# Nanobody changes against putative protein adenylyltransferase MJ0435

The target, putative protein adenylyltransferase MJ0435: MNINEIKRKIIPILLKHGVKRASIFGSYARNEQKETSDIDILVEFGEGKSLLDLVRLKYELEEVLGKEVDVLTYNSIHPLLKDRILNEAVDVL

The starting nanobody binder, numbered sequentially along its chain: DVQLVESGGGLVQPGGSLRLSCAASGFTSNIFLFGWFRQAPGKEREFIGAIWVEDDDIFYAVSVKGRFTISRDNSKNTLYLQMNSLRPEDTAVYYCAAIEDDEETYNTETYWGQGTLVTVSS

Co-folded model of the target and the binder:
Amino acid sequence: MNINEIKRKIIPILLKHGVKRASIFGSYARNEQKETSDIDILVEFGEGKSLLDLVRLKYELEEVLGKEVDVLTYNSIHPLLKDRILNEAVDVL
Amino acid sequence: DVQLVESGGGLVQPGGSLRLSCAASGFTSNIFLFGWFRQAPGKEREFIGAIWVEDDDIFYAVSVKGRFTISRDNSKNTLYLQMNSLRPEDTAVYYCAAIEDDEETYNTETYWGQGTLVTVSS
Repeated sequence: MNINEIKRKIIPILLKHGVKRASIFGSYARNEQKETSDIDILVEFGEGKSLLDLVRLKYELEEVLGKEVDVLTYNSIHPLLKDRILNEAVDVL
Repeated sequence: DVQLVESGGGLVQPGGSLRLSCAASGFTSNIFLFGWFRQAPGKEREFIGAIWVEDDDIFYAVSVKGRFTISRDNSKNTLYLQMNSLRPEDTAVYYCAAIEDDEETYNTETYWGQGTLVTVSS
């Protein structure tokens, strides 16, 4: 599964859940993924979203992709990794 | 040039209905979603729903499920938003949008109409 196929599968789900911005990062963004690689997604929610909303989003994304998905928000990025993640990120939404 | 022009906004009483139209032109082959957003005063822009351009599948934001219906005309250049059981919190500027995914640059671009105001008030 390539990054363009992933983008098209996840954008409807991201929109449904009120995600304002999203990017793919990690091995899929670097085109270094293996079949066992998790898909790493950075999201920015709109107002009024909770950790439960993040968990619901993660599970729906995993269902549609058939793979494990790691979902991060800007506030959850470790400060030492922030520049690296944002520089490699591929815009989705 | 992608151009999107909304129409049909106006004043409506609570419990009423209103149908918005979006006339689109200049779509590229990379446009894959065609849909509606809204922005209430002092709030962030909110997704309402969209249609997949390729196969006409429709999906909605969880927040508006059951009250709003999206449809597209036979020419596929006009998108409609039928709004039923309107409430004061539905007061917003409603925007038509088209989402493009350029595979060569892998940028995602969103093209916006000018917006049409819907006011729901007694």

Every complex here is a computed model, and every binding outcome is a prediction drawn from it rather than a measurement.

## Across the CDR loops

What happens when F59I puts a branched side chain in place of a ring in the binder's CDR2? By the model, this mutant is less likely to bind than the start, which remains the current lead. F59 lies against P12, L15 and K16 on a target helix. With isoleucine the binder cannot be placed reliably, so we can only infer that the flat ring covers this patch better.

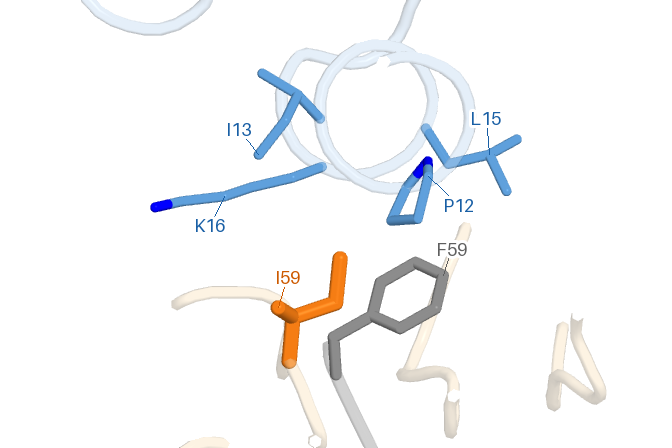
F59I beside target P12, I13, L15 and K16, with the old side chain in gray, the new in orange and target residues in blue. Throughout, dashed lines are the polar contacts of just the one model drawn; some don't hold up in repeat predictions, and the text doesn't count them.

What about E103D, which shortens an acid in CDR3? The model finds this mutant far more likely to bind, and it becomes the current lead. E103 only grazes target N4, and D103 has no stable partner, so local contacts do not explain the gain. Elsewhere, binder W52 reaches target I11, binder D57 forms a salt bridge with target R8, and binder T108's backbone hydrogen-bonds to target D91. Some contacts go, including binder E44's bridge to target K20. Perhaps the shorter acid lets the loop settle differently.

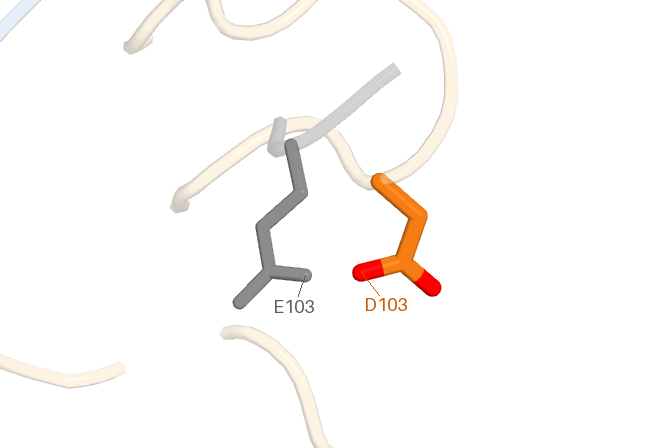
E103D, with the old binder laid onto the new pose.

How does F34M, a flexible chain for a ring in CDR1, compare? It is predicted to be less likely to bind than the current lead, so F34 stays. Neither residue holds on to the target, yet the contacts just gained by binder W52, D57 and T108 disappear, while binder E54 pairs with target R8. The ring may support the binding loops from within.

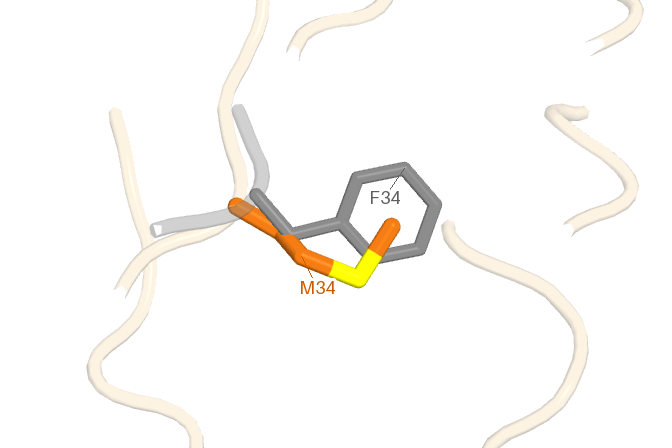
F34M, with no target residue near enough to draw.

## CDR2 and the target helix

What does D55R, a charge reversal in CDR2, do? It makes binding far less likely in the model and is dropped. D55 forms a salt bridge with target R8, whereas R55 finds no lasting partner. The binder moves, and its W52 also comes off target R8. Repulsion between the two arginines is a plausible cause.

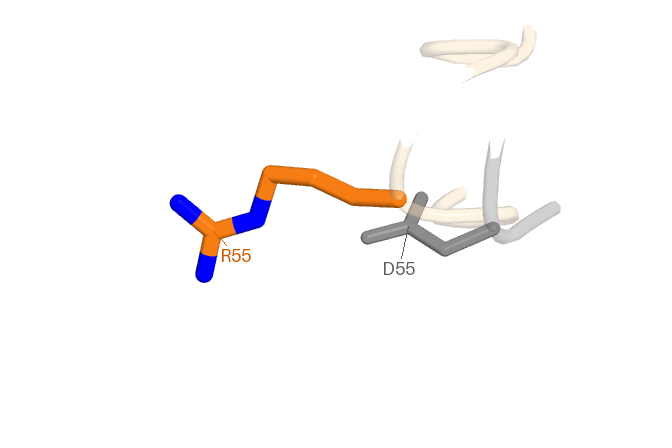
D55R, with the earlier binder superposed on the new pose.

Suppose W52F makes an aromatic side chain in CDR2 smaller: what follows? The modelled mutant is less likely to bind, and the current lead stands. Tryptophan spans target R8, I11 and P12, while phenylalanine reaches only P12. The binder reseats, and its D55 loses the bridge to target R8, suggesting that the broad indole helps set this particular orientation.

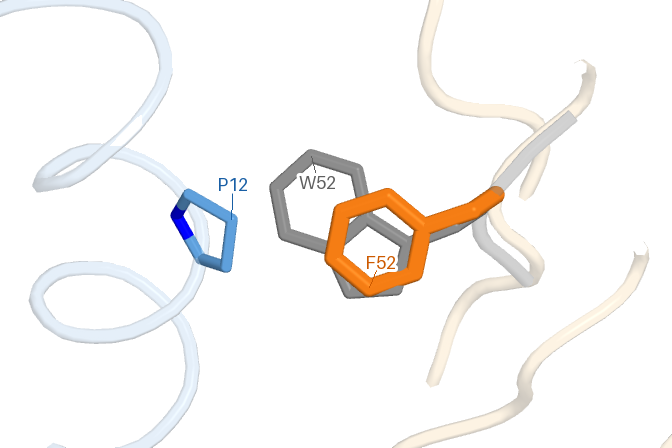
W52F beside target P12, overlaid in the new pose.

And W52M, a nonpolar chain that can bend? This too is less likely to bind by the model, and is set aside. Of tryptophan's target partners, methionine keeps only P12. The binder again moves, drawing its framework residue E44 away from the target loop at G46 and E47. Flexibility does not appear to reproduce the indole's fit.

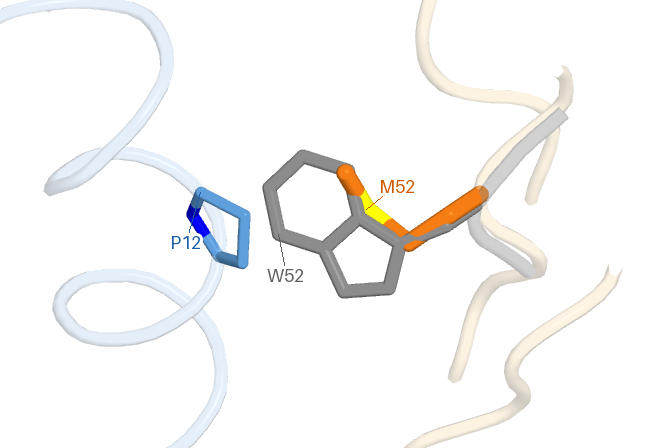
W52M and target P12, with the old binder laid onto the new pose.

## CDR3, the target strand and the neighbouring helix

What comes of T108H, which brings an imidazole into CDR3? The prediction is a mutant far less likely to bind, so threonine is retained. T108 nestles against D91 and V92 on a target strand and hydrogen-bonds to D91 and the backbone of L93. The histidine mutant yields no dependable placement. Its ring may be too bulky for such a close approach.

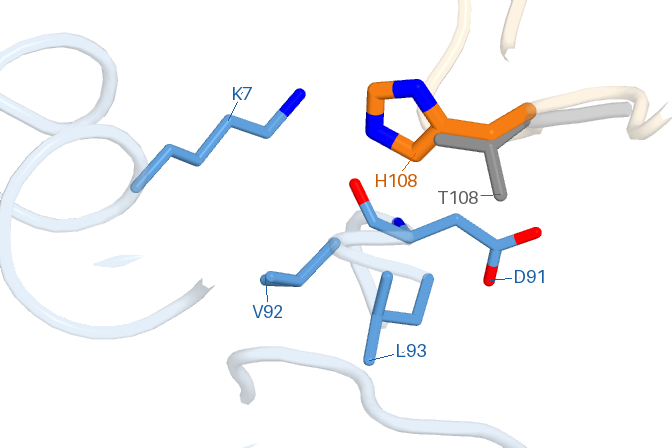
T108H laid onto the earlier pose, beside target K7, D91, V92 and L93.

Back in CDR2, what if W52A leaves only a methyl group? Binding becomes less likely, according to the model, and the change is not kept. Alanine maintains none of tryptophan's contacts with target R8, I11 and P12. In a new orientation, binder L33 meets target P12 and binder V62 makes a backbone hydrogen bond with target K16, but these apparently do not compensate.

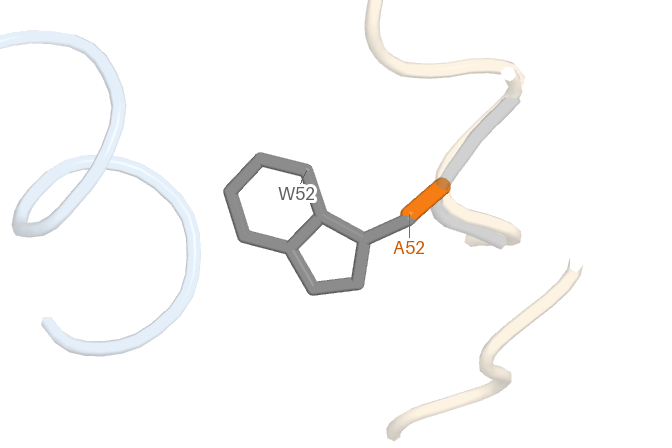
W52A, with the previous binder overlaid on the new pose.

How does the binder respond to Y106F, which removes a hydroxyl in CDR3? The model rates it far less likely to bind, leaving the current lead in place. Y106 rests on target V90 and shares a backbone hydrogen bond with target D91. F106 still meets V90 but also leans on target I3 and N4, and its backbone bonds to target K7 instead. Binder T108 loses a bond to target D91 too. The more hydrophobic ring may draw the loop away from the strand.

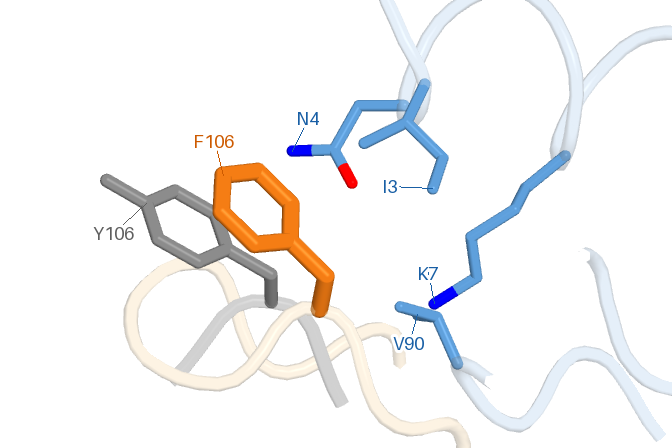
Y106F among target I3, N4, K7 and V90, overlaid in the new pose.

What of F59L, which tries leucine in CDR2? This mutant is far less likely to bind in the model, so F59 remains. In the current lead the ring covers target P12 and L15; with leucine, no trustworthy arrangement emerges. Taken with isoleucine, this suggests that the patch needs a particular size and shape as well as hydrophobicity.

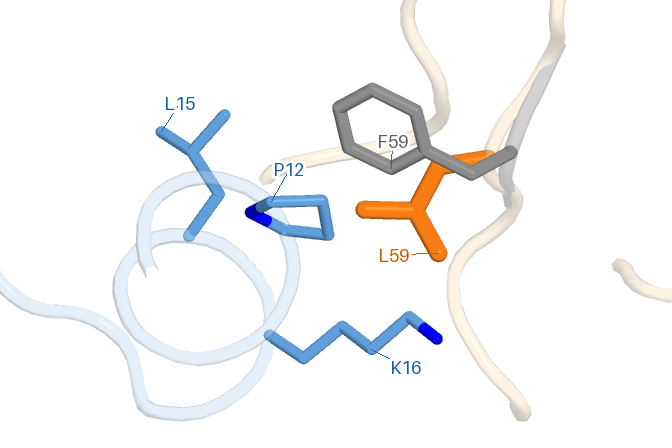
F59L placed on the earlier pose near target P12, L15 and K16.

Where does W52N, a small polar amide in CDR2, leave us? By the model it is about as likely to bind as the current lead, which is kept. Asparagine gives up tryptophan's contacts with target R8, I11 and P12, and the binder repositions. Target R8 trades binder D55 and D57 for binder E54 and F32, while binder F59 reaches target K16. This alternative arrangement may offset the loss, so side-chain size alone cannot explain position 52.

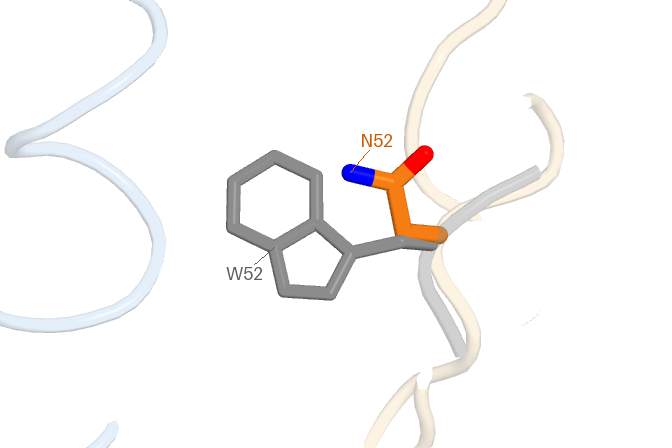
W52N, with the old binder superposed on the new pose.

What is the effect of T110I, which makes a CDR3 side chain nonpolar? The mutant is computed to be less likely to bind and is discarded. Neither residue engages the target consistently, so the cause is unclear. The binder does shift, with its W52 leaving target R8 and its Y106 meeting target I3 and N4, which points to an indirect effect on loop shape.

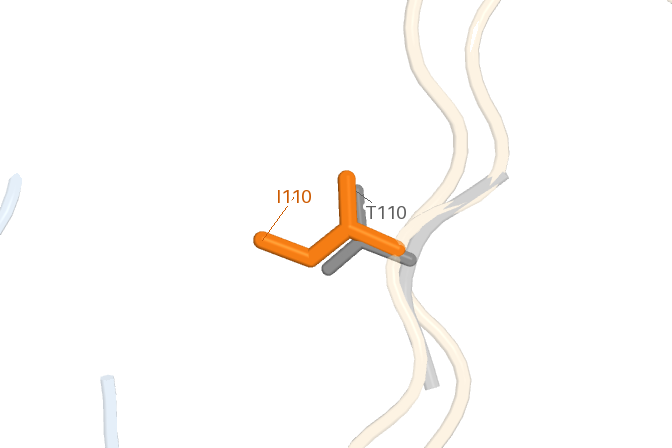
T110I, with the earlier binder laid onto the new pose.

What if D101Y exchanges a CDR3 acid for an aromatic ring? The model makes this mutant far less likely to bind, and D101 stays. The aspartate forms a salt bridge with target K7, which neutral tyrosine cannot do. The mutant's placement is too uncertain to read contacts from; lost charge, added bulk or both could be responsible.

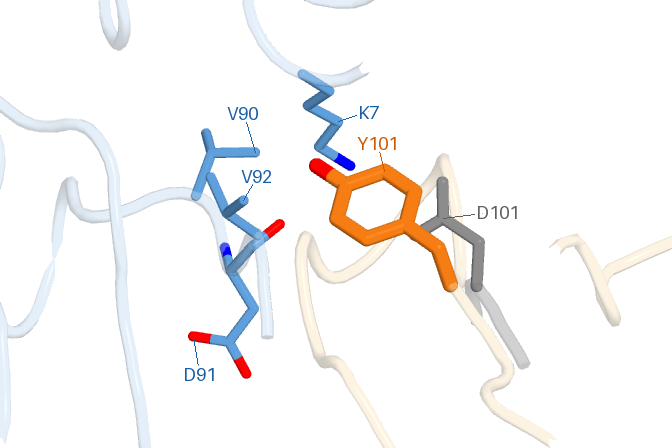
D101Y on the earlier pose, with target K7, V90, D91 and V92.

How does Y106K, a long basic side chain in CDR3, fare? It is more likely to bind by the model and joins E103D in the current lead. Like tyrosine, lysine lies against target V90 and keeps the backbone hydrogen bond to target D91, although binder T108 slips off target V92. No new contact explains the gain. Attraction to nearby target acids is possible, and the position evidently does not need a ring.

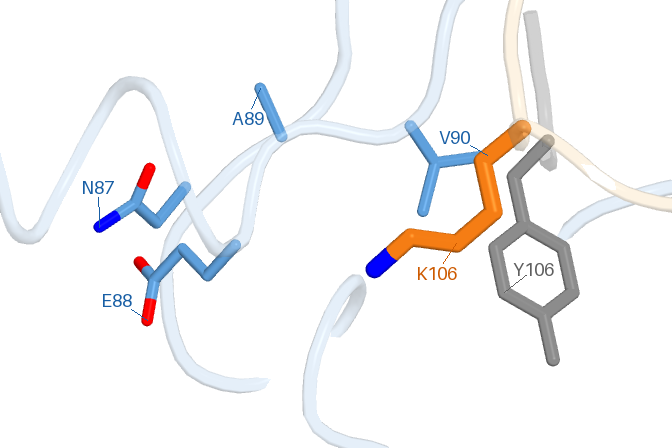
Y106K beside target N87, E88, A89 and V90.

In this background, what does W52Q, the longer amide, do in CDR2? It leaves the binder less likely to bind in the model, so tryptophan is carried on. Where W52 covers target R8, I11 and P12, glutamine merely brushes P12. The binder reorients, and its E44 leaves target G46 and E47 for K20. Asparagine was tried in a different lead, so the gap between the amides cannot be assigned to length alone.

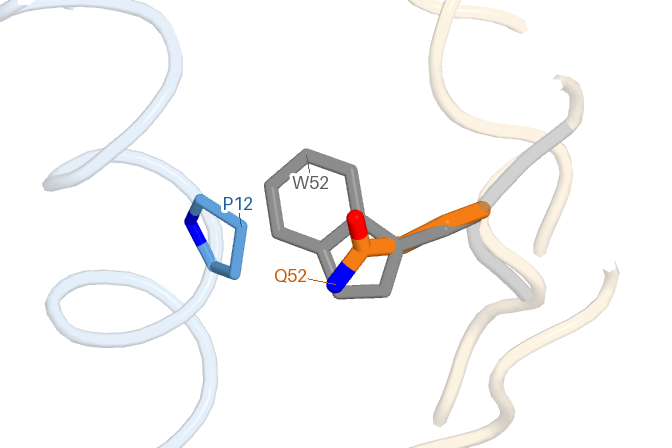
W52Q near target P12, overlaid in the new pose.

## The strand's tip and the helix face

What happens with I99Y, which enlarges a residue near the beginning of CDR3? The model judges the mutant more likely to bind, and it becomes the current lead. Isoleucine hardly reaches target L93, whereas tyrosine sits against it, plausibly burying more nonpolar surface. Binder F32 also gains target K7, and binder F59 gains target K16. Contacts around target D91 are rearranged: binder N107 now bonds to its backbone, while binder K106 and T108 give up some of their hold.

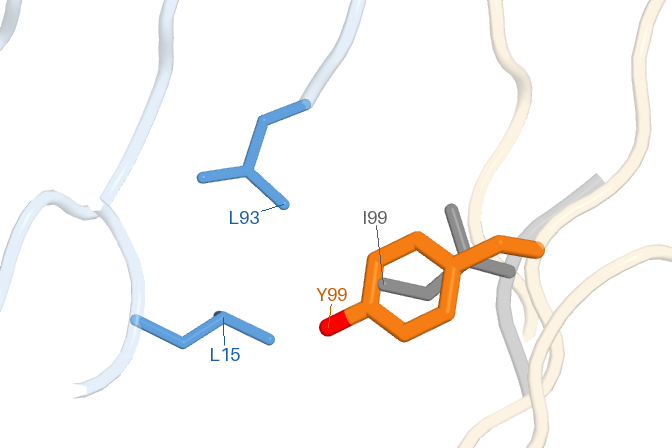
I99Y with target L15 and L93.

And if Y99R puts a charge at the same position? Predicted binding becomes far less likely, so Y99 is kept. Tyrosine rests on target L93, while the arginine mutant has no reliable binding geometry. A charged group probably suits this leucine surface less well than either isoleucine or an aromatic ring.

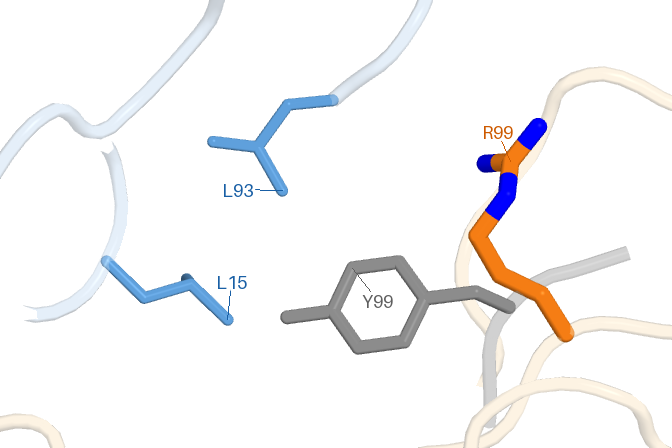
Y99R laid onto the earlier pose beside target L15 and L93.

What does D55G, which removes a CDR2 side chain altogether, bring? By the model the mutant is less likely to bind, and the current lead holds. Glycine cannot make aspartate's salt bridge with target R8, and binder F32 loses touch with target K7. Both substitutions at binder position 55 fit a preference for an acid, though glycine may also loosen the loop.

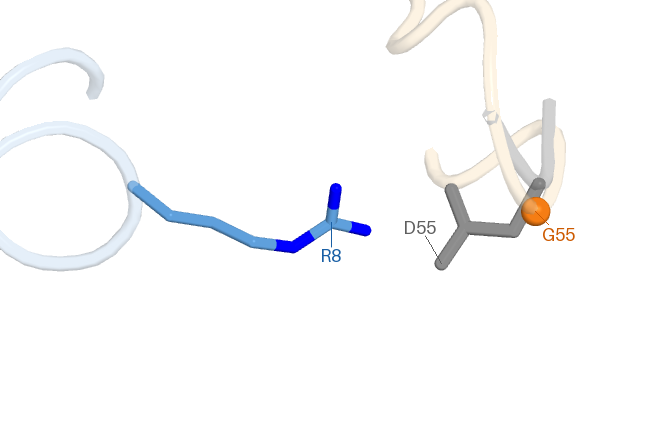
D55G next to target R8.

How about F59H, which gives CDR2 a smaller, polar ring? The mutant is far less likely to bind, by the model, and is not adopted. Phenylalanine spans target P12, L15 and K16, but histidine retains only P12. Together with isoleucine and leucine, this suggests that the site favors a side chain that is both broad and nonpolar.

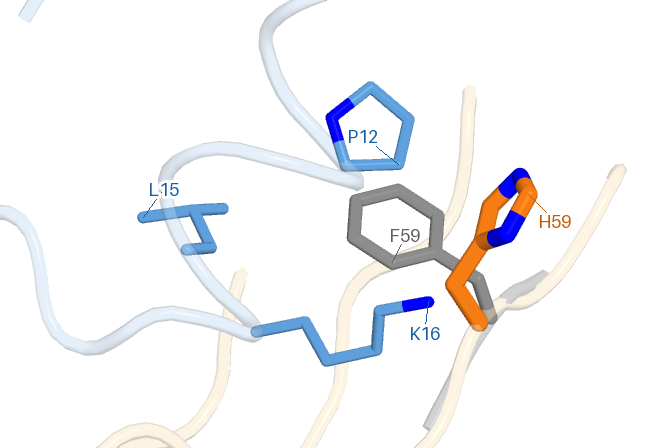
F59H facing target P12, L15 and K16.

## The whole interface

The best design overall carries I99Y/E103D/Y106K. The model places it with confidence and finds it far more likely to bind than the start.

Its sequence is: DVQLVESGGGLVQPGGSLRLSCAASGFTSNIFLFGWFRQAPGKEREFIGAIWVEDDDIFYAVSVKGRFTISRDNSKNTLYLQMNSLRPEDTAVYYCAAYEDDDETKNTETYWGQGTLVTVSS

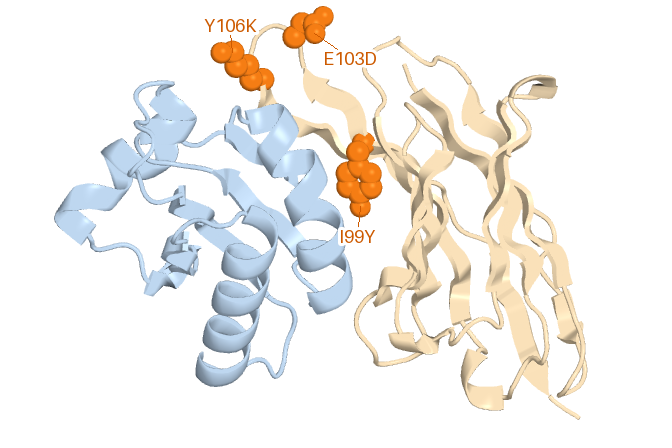
The final complex, with the target in pale blue, the binder in pale orange and the side chains that differ from the start as orange spheres.

So what does this target want from a binder? Along its helix, the predictions favor aromatic cover for target I11, P12 and L15, supplied by binder F59 and W52 alongside F32, F37 and F47, which were not varied. They also favor acids facing the helix's basic residues: binder D55 and D57 at target R8, and binder D101 at target K7.

Along the strand, they favor binder Y99 against target L93 and a small hydrogen-bonding residue, binder T108, beside target D91 and V92. Lysine is preferred at binder position 106 and aspartate at 103, for reasons their own contacts leave open.

In the binder, the predictions argue against removing the acids at 55 and 101, aliphatic or polar replacements at 59, arginine at 99, phenylalanine at 106 and histidine at 108. Of the replacements tried for W52, only asparagine holds level. Even binder F34 and T110, which have no stable target partner, are favored over the alternatives tried.